Engineer: The target is a Knr4/Smi1-like domain-containing protein from Acetivibrio clariflavus: MKVKDFINEINSIYPDIDKNEVASDVLISEKEKSLGYKLPKSFKTFLKEFSNGIMLLDAEPIGGVGEDDDSPCGSIFLASSQIKKSIINIIPTKETITPDKLIAFSLYDAMDSANNFWVFICDKEYTDNEYRVGLISQYTEDIVVVLDSFEEWLTVFWNANKDSDDAVSVFHSMYKTWEEREDLLRPDWRNQD

The starting nanobody is: QVQLVESGGGLVQAGGSLRLSCAASGYLGGDMTLGWFRQAPGKEREGVAAMLAFWSFELYADSVKGRFTISRDKGKNTVYLQMDSLKPEDTATYYCAARRAGLRGGVTVQWGQGTQVTVSS

Structure prediction before any mutation:
Amino acid sequence: MKVKDFINEINSIYPDIDKNEVASDVLISEKEKSLGYKLPKSFKTFLKEFSNGIMLLDAEPIGGVGEDDDSPCGSIFLASSQIKKSIINIIPTKETITPDKLIAFSLYDAMDSANNFWVFICDKEYTDNEYRVGLISQYTEDIVVVLDSFEEWLTVFWNANKDSDDAVSVFHSMYKTWEEREDLLRPDWRNQD
Amino acid sequence: QVQLVESGGGLVQAGGSLRLSCAASGYLGGDMTLGWFRQAPGKEREGVAAMLAFWSFELYADSVKGRFTISRDKGKNTVYLQMDSLKPEDTATYYCAARRAGLRGGVTVQWGQGTQVTVSS
Repeated sequence: MKVKDFINEINSIYPDIDKNEVASDVLISEKEKSLGYKLPKSFKTFLKEFSNGIMLLDAEPIGGVGEDDDSPCGSIFLASSQIKKSIINIIPTKETITPDKLIAFSLYDAMDSANNFWVFICDKEYTDNEYRVGLISQYTEDIVVVLDSFEEWLTVFWNANKDSDDAVSVFHSMYKTWEEREDLLRPDWRNQD
Repeated sequence: QVQLVESGGGLVQAGGSLRLSCAASGYLGGDMTLGWFRQAPGKEREGVAAMLAFWSFELYADSVKGRFTISRDKGKNTVYLQMDSLKPEDTATYYCAARRAGLRGGVTVQWGQGTQVTVSS
């Protein structure tokens, strides 16, 4: 889904959602200069038209721009500030990358997952800077999931949460299925609707 | 809720190939567990193949490993089972399934209606 469609739908379904003030173009430009990368157009639209960082439906922390205290979940940063590995494996594609090419836009335990975070993979130039999105595992500090864009990240999040009375960390659910992956062929796939 | 419809079943000679399709109505994301199961008459249902698309992980039953391939077409919202080197023992009703873990430890599973595969000797 497009970021503007996400913003319209979430504001319609959750009109009282606890948003932060939107980011200015100046704060975004200053952050881009500090990171050494342009941000995805879709992510800048999210920051400028929805919220400068947010604890999204109490499930996924999204970092903002500016200082850490300008946003409820802190400011986005280069993964090199947190990750000591010199080489990060991108497991699904068998590529490698250095942590100075990864922008962490979500650094928080997403519900029951500790120390996982989502990154923009700034490996090359993309149209409108729509980088791939990666999930870094707390256990290996490797990228274990790859999404095509921030808009795909929003699509996955929204489809898990838009019809739920309770907050859902869809990415926590995916992580649990990874932990149970050796049992996927069990005949008793529980709870048919 | 996602609804699943299998197609592509039929009669095929041993050693032949068949491709099953599972078309979804509604969201069928890479965050879900996707699988194929089968049940022959008088036997229990068994898992054949499963995938975690975002994790690039696939698991196959020993009896089909190297002969069957699960795949997904994200744009068509469809899951496939490519079945090669078919044997009479592969004769069964084949079911597509999608699974998501719920917040309270429960699991939501959606099943297709099944498609018959018959492998003649």

Analyst: All structures and binding changes here are computed predictions, not laboratory measurements.

Engineer: With each chain numbered sequentially, does the binder change Phe57→Ile/Arg100→Pro hurt or help binding?

Analyst: It hurts predicted binding badly. In CDR2, Phe57 rests against target Trp178, Arg181 and Leu184, while Arg100 in CDR3 only grazes the target. The mutant has no reliable pose, so contacts cannot show whether losing the ring or constraining the loop is responsible.

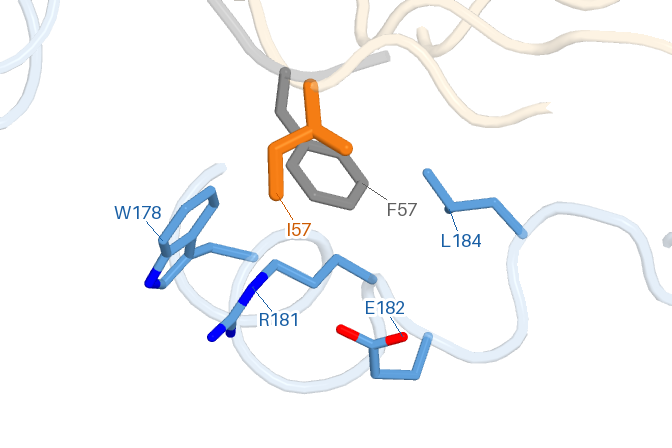
Phe57→Ile overlaid on the baseline pose near target Trp178, Arg181 and Leu184, with the old side chain gray, the new orange and target residues blue. Here and below, any dashes link polar atoms that lie close in one sampled model; a bond that most other predictions lack is treated as absent in the text.

Engineer: Would Asp31→Asn/Trp55→Phe disrupt binding?

Analyst: Yes, modelled binding weakens. Asp31 in CDR1 hardly reaches the target, whereas Asn31 meets its Ser173 and Met174. Phe55 still touches target Met174 and Trp178, but lacks the ring NH that tryptophan offers to the Met174 backbone. Binder Arg99 also loses its salt bridge to target Glu180. Neither mutation can be blamed alone.

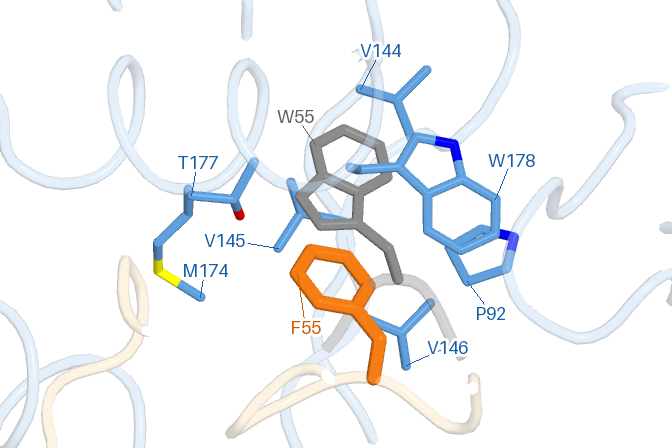
Trp55→Phe among target Val144, Val145, Met174 and Trp178.

Engineer: Might Gly35→Leu/Leu103→Ile be expected to bind more poorly?

Analyst: Yes, much poorer binding is expected. Gly35 lies at the edge of target Trp189, and Leu103 leans on target Ala167 and Val168. Leucine may overfill the space at 35, or isoleucine's branching may disturb CDR3, but there is no dependable mutant complex to check.

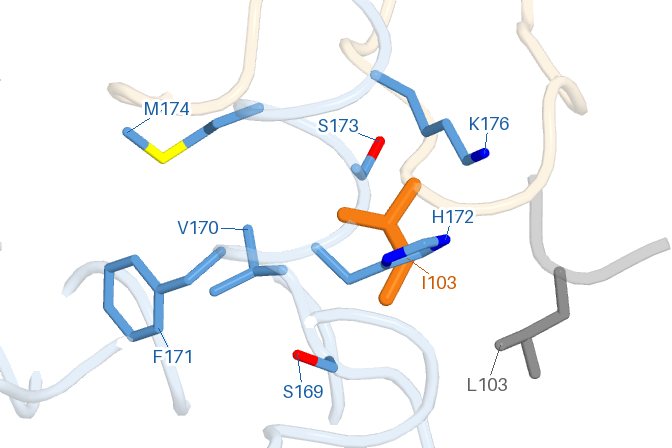
Leu103→Ile overlaid on the baseline pose near target Ser169, Val170 and Ser173.

Engineer: Does Thr33→Phe/Trp55→Gly retain less affinity than the baseline?

Analyst: Yes, far less is predicted. Thr33 contacts target Trp189, and Trp55 covers target Val144, Met174, Tyr175 and Trp178. Crowding the first site while uncovering the hydrophobic second is a plausible cause, though the mutant's placement is uncertain.

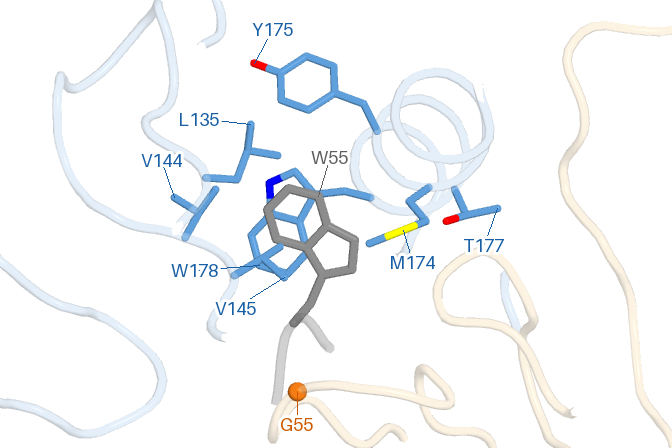
Trp55→Gly overlaid on the baseline pose near target Val144, Met174, Tyr175 and Trp178.

Engineer: Does Asp31→Leu/Leu59→Ile hurt or help?

Analyst: It helps predicted binding, and this mutant becomes the baseline. Ile59 keeps leucine's contacts with target Glu182 and Leu185 and adds Leu184, a good match for an aliphatic side chain. Leu31 makes no consistent contact. The binder also shifts: its Tyr27 hydrogen-bonds to target Asn159 and its Met32 reaches target Ser173 and Met174, while its Trp55 gives up the bond to Met174. The gain may come from this reseating, which either mutation could cause.

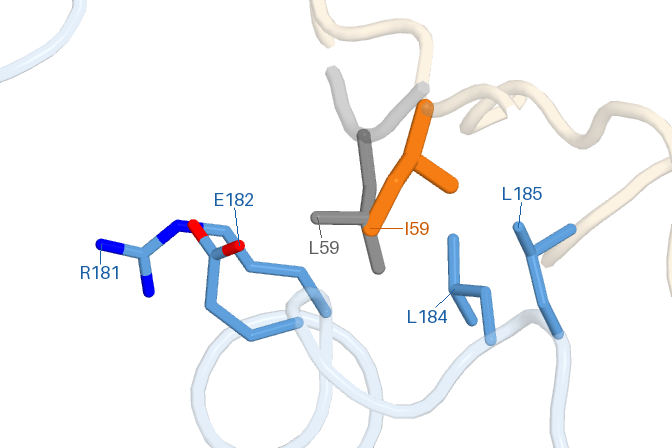
Leu59→Ile beside target Glu182, Leu184 and Leu185.

Engineer: Would adding Trp55→Met/Phe57→Tyr disrupt binding?

Analyst: No, it enhances modelled binding, and both mutations join the baseline. Tyr57 stays against target Arg181 and gains a hydrogen bond to its backbone, presumably through the new hydroxyl, but leaves Glu182 and Leu184. Met55 keeps the shifted tryptophan's contacts with target Pro92 and Trp178, dropping Val145, Met174 and a bond to the Val144 backbone. Binder Phe54 picks up target Val145, Thr177 and Trp178, so the slimmer methionine may let its neighbor settle in.

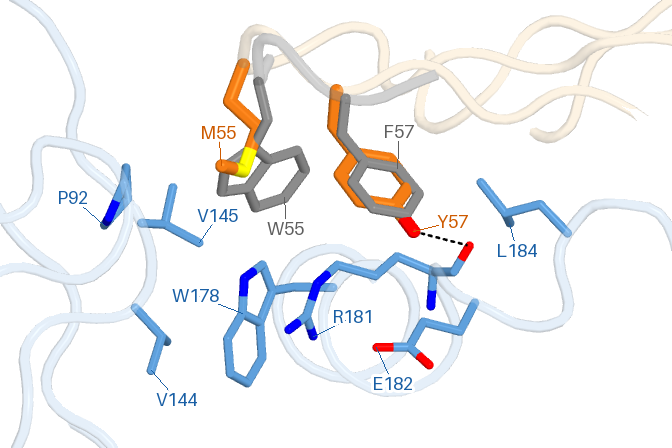
Trp55→Met/Phe57→Tyr with target Pro92, Trp178 and Arg181.

Engineer: Might Gly105→Arg/Val107→Asn bind more poorly?

Analyst: Yes, poorer binding is expected. The Gly105 backbone hydrogen-bonds to target Ser173, and Val107 lies against target Gln192, their backbones bonded. Neither replacement holds a stable contact. Side chains can govern backbone shape, so this stretch of CDR3 may no longer line up with its partners.

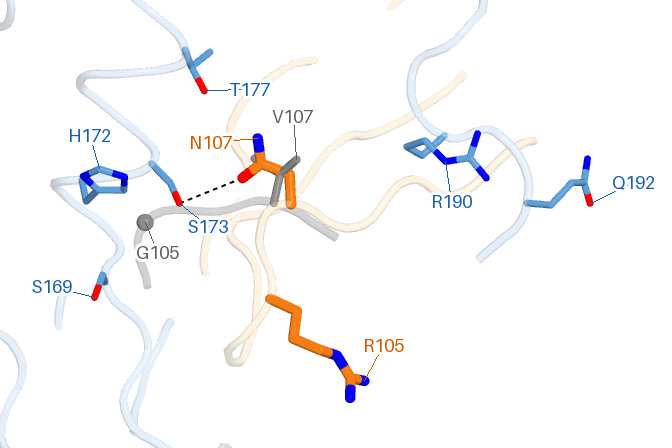
Gly105→Arg/Val107→Asn near target Ser173, Arg190 and Gln192.

Engineer: Does Ala101→Leu/Thr108→Lys retain less affinity than the baseline?

Analyst: Yes, its computed affinity is much lower. Leu101 extends alanine's contact with target Val170 to Val168 and Ser173, while Lys108 merely brushes target Asn191, where threonine sits snugly. Elsewhere, binder Phe54, Tyr57 and Arg99 lose their respective links to target Trp178, the Arg181 backbone and Glu180. Extra local packing may come at the expense of the wider fit.

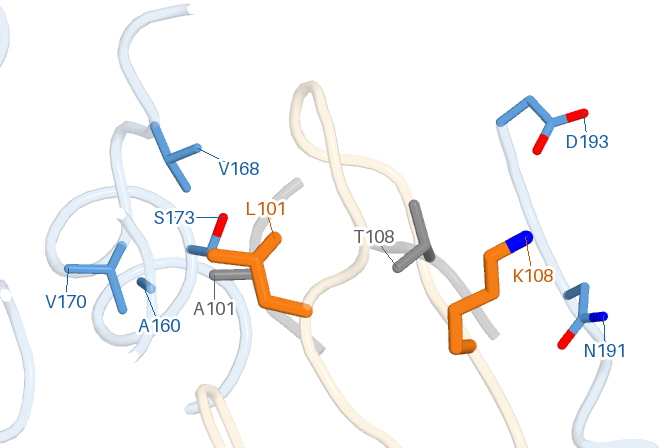
Ala101→Leu/Thr108→Lys with target Val168, Val170, Asn191 and Asp193.

Engineer: Does Tyr27→Arg/Gly30→Ser help or hurt?

Analyst: It hurts greatly in the prediction. Tyr27 both rests on and hydrogen-bonds to target Asn159, whereas arginine only skims target Asp163, forming no salt bridge. Ser30 firms up glycine's faint contact with target Ala160, apparently too little to compensate.

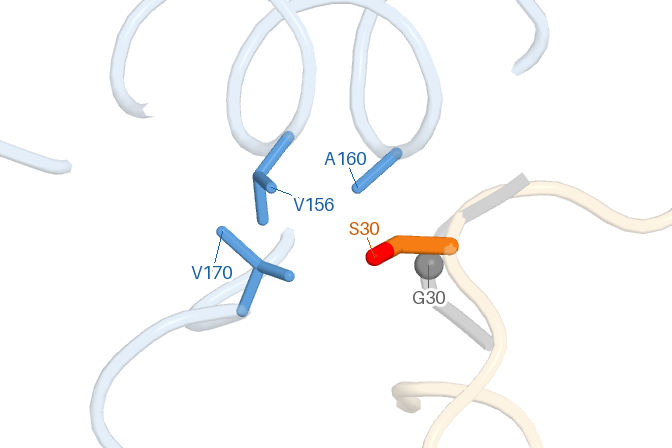
Gly30→Ser near target Val156, Ala160 and Val170.

Engineer: Would Leu34→Asp/Phe54→Leu disrupt binding?

Analyst: Yes, severe disruption is predicted. Phe54 spans target Val145, Met174, Thr177 and Trp178, while leucine reaches just Val156 and Met174, suggesting that this patch suits a broad ring. Binder position 34 scarcely meets the target either way, but it usually points into the nanobody core, where a charge could destabilize the fold.

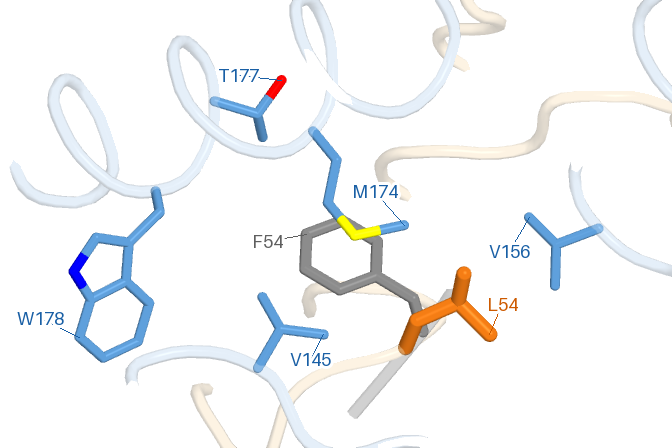
Phe54→Leu among target Val145, Val156, Met174 and Trp178.

Engineer: Should we expect Met32→Tyr/Tyr57→Phe to bind more poorly?

Analyst: Yes, it should bind far more poorly. Met32 nestles against target Ser173, Met174 and Thr177, and Tyr57 bonds to the target's Arg181 backbone. No trustworthy pose emerges for the mutant. Earlier baselines dock with Phe57, which casts suspicion on the bulky Tyr32 without isolating it.

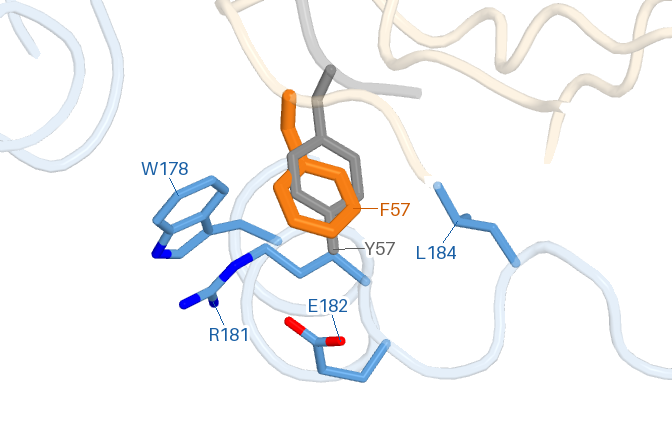
Tyr57→Phe beside target Trp178, Arg181 and Leu184.

Engineer: Does Gly29→Ser/Ala101→Leu keep less affinity than the baseline?

Analyst: Yes, much less is predicted. Binder position 29 stays on the fringe of target Asn159, and Leu101 again reaches target Val168 as well as Val170. Once more, binder Phe54 leaves target Trp178 and binder Tyr57 loses its hydrogen bond. The repetition suggests leucine is too large here, although both mutants carry a second mutation.

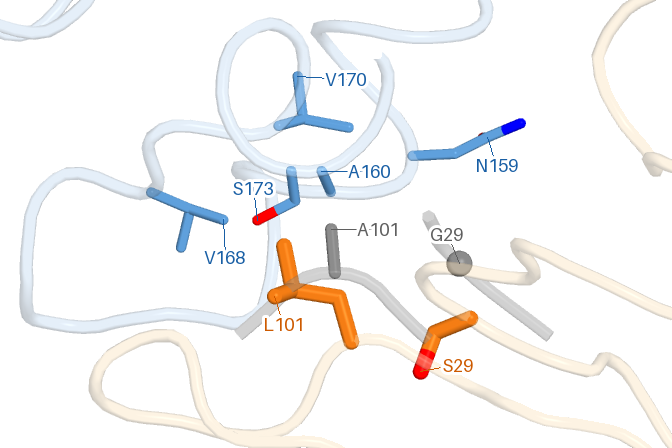
Gly29→Ser/Ala101→Leu with target Asn159, Val168 and Val170.

Engineer: Does Leu52→His/Ala101→Pro hurt or help?

Analyst: It hurts modelled binding sharply. Leu52 and Ala101 make nonpolar contacts with target Leu184 and Val170, respectively. Histidine brings polarity and proline restricts the backbone. Either could spoil the fit, but the mutant cannot be placed well enough to tell.

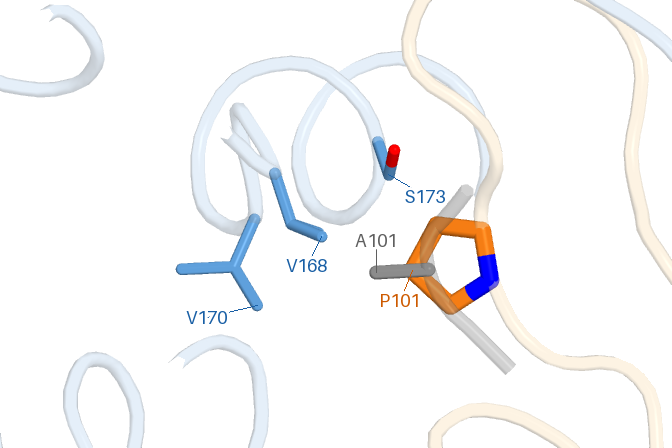
Ala101→Pro overlaid on the baseline pose near target Val168, Val170 and Ser173.

Engineer: Would Arg99→Ile/Gly106→Pro disrupt binding?

Analyst: Yes, predicted binding falls steeply. Arg99 pairs with target Glu180 and lies against Trp189, despite the target's like-charged Arg186 nearby. Gly106 bonds through its backbone to target Ser173. Isoleucine cannot form a salt bridge and proline may reshape the loop, though no credible pose confirms either explanation.

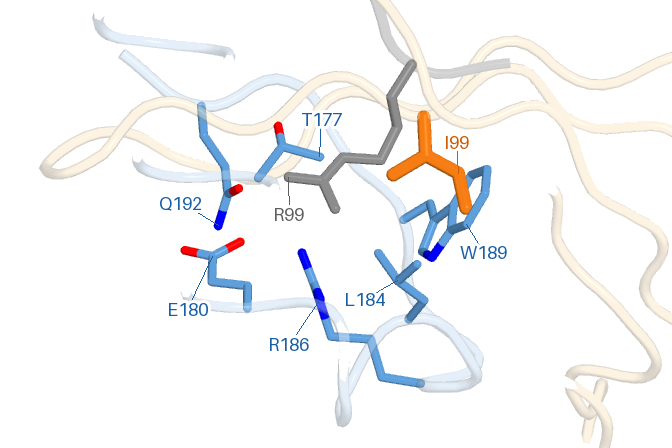
Arg99→Ile overlaid on the baseline pose near target Glu180, Arg186 and Trp189.

Engineer: Might Met32→Tyr/Arg104→Gly bind more poorly?

Analyst: Yes, far poorer binding is expected. Glycine removes the side chain that forms a salt bridge with target Asp193, and tyrosine replaces the flexible methionine beside target Ser173, Met174 and Thr177. Neither Tyr32 mutant docks convincingly, which fits crowding there, but the lost charge may also matter.

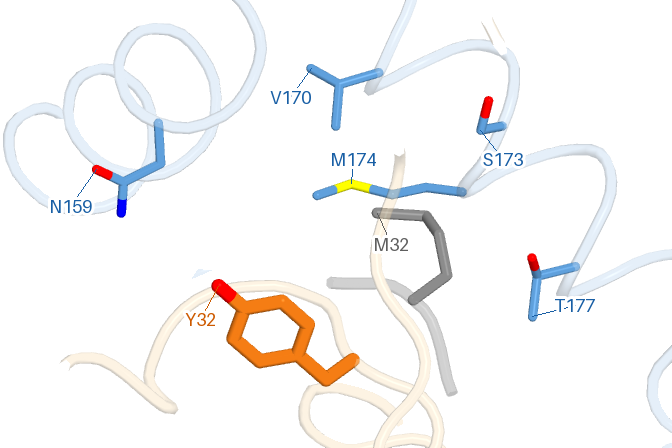
Met32→Tyr near target Ser173, Met174 and Thr177.

Engineer: Which design comes out best overall?

Analyst: Asp31→Leu/Trp55→Met/Phe57→Tyr/Leu59→Ile has a confidently modelled interface and is predicted to bind far better than the start: QVQLVESGGGLVQAGGSLRLSCAASGYLGGLMTLGWFRQAPGKEREGVAAMLAFMSYEIYADSVKGRFTISRDKGKNTVYLQMDSLKPEDTATYYCAARRAGLRGGVTVQWGQGTQVTVSS

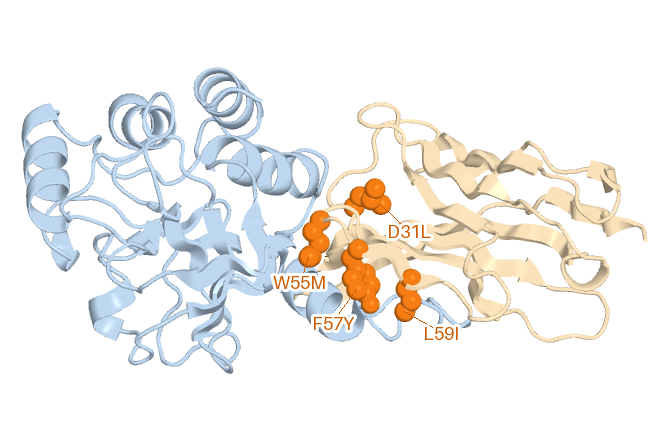
The final complex, with the target pale blue, the binder pale orange and side chains that differ from the start as orange spheres.

Engineer: What does this target want from a binder?

Analyst: The predictions favor a largely hydrophobic CDR2: aromatic Phe54 and flexible Met55 around target Trp178, aliphatic Leu52 and Ile59 on target Leu184, and Tyr57 bonding to the target's Arg181 backbone. In CDR1, they favor Tyr27 at target Asn159 and a pliable Met32 against the helix bearing target Met174.

In CDR3, they favor a small residue at 101, glycines at 105 and 106 whose backbones reach target Ser173, Val107 and Thr108 along target Gln192 and Asn191, and arginines at 99 and 104 facing target Glu180 and Asp193. Binder Phe37, Val109 and Trp111 surround target Trp189, though no mutant tests them.

Because the mutations come in pairs, individual preferences remain inferences. With that caution, the predictions favor avoiding prolines in CDR3, extra bulk at 32 or 101, a charge at 34, loss of the rings at 27, 54 or 57, and removal of the side chain at 55.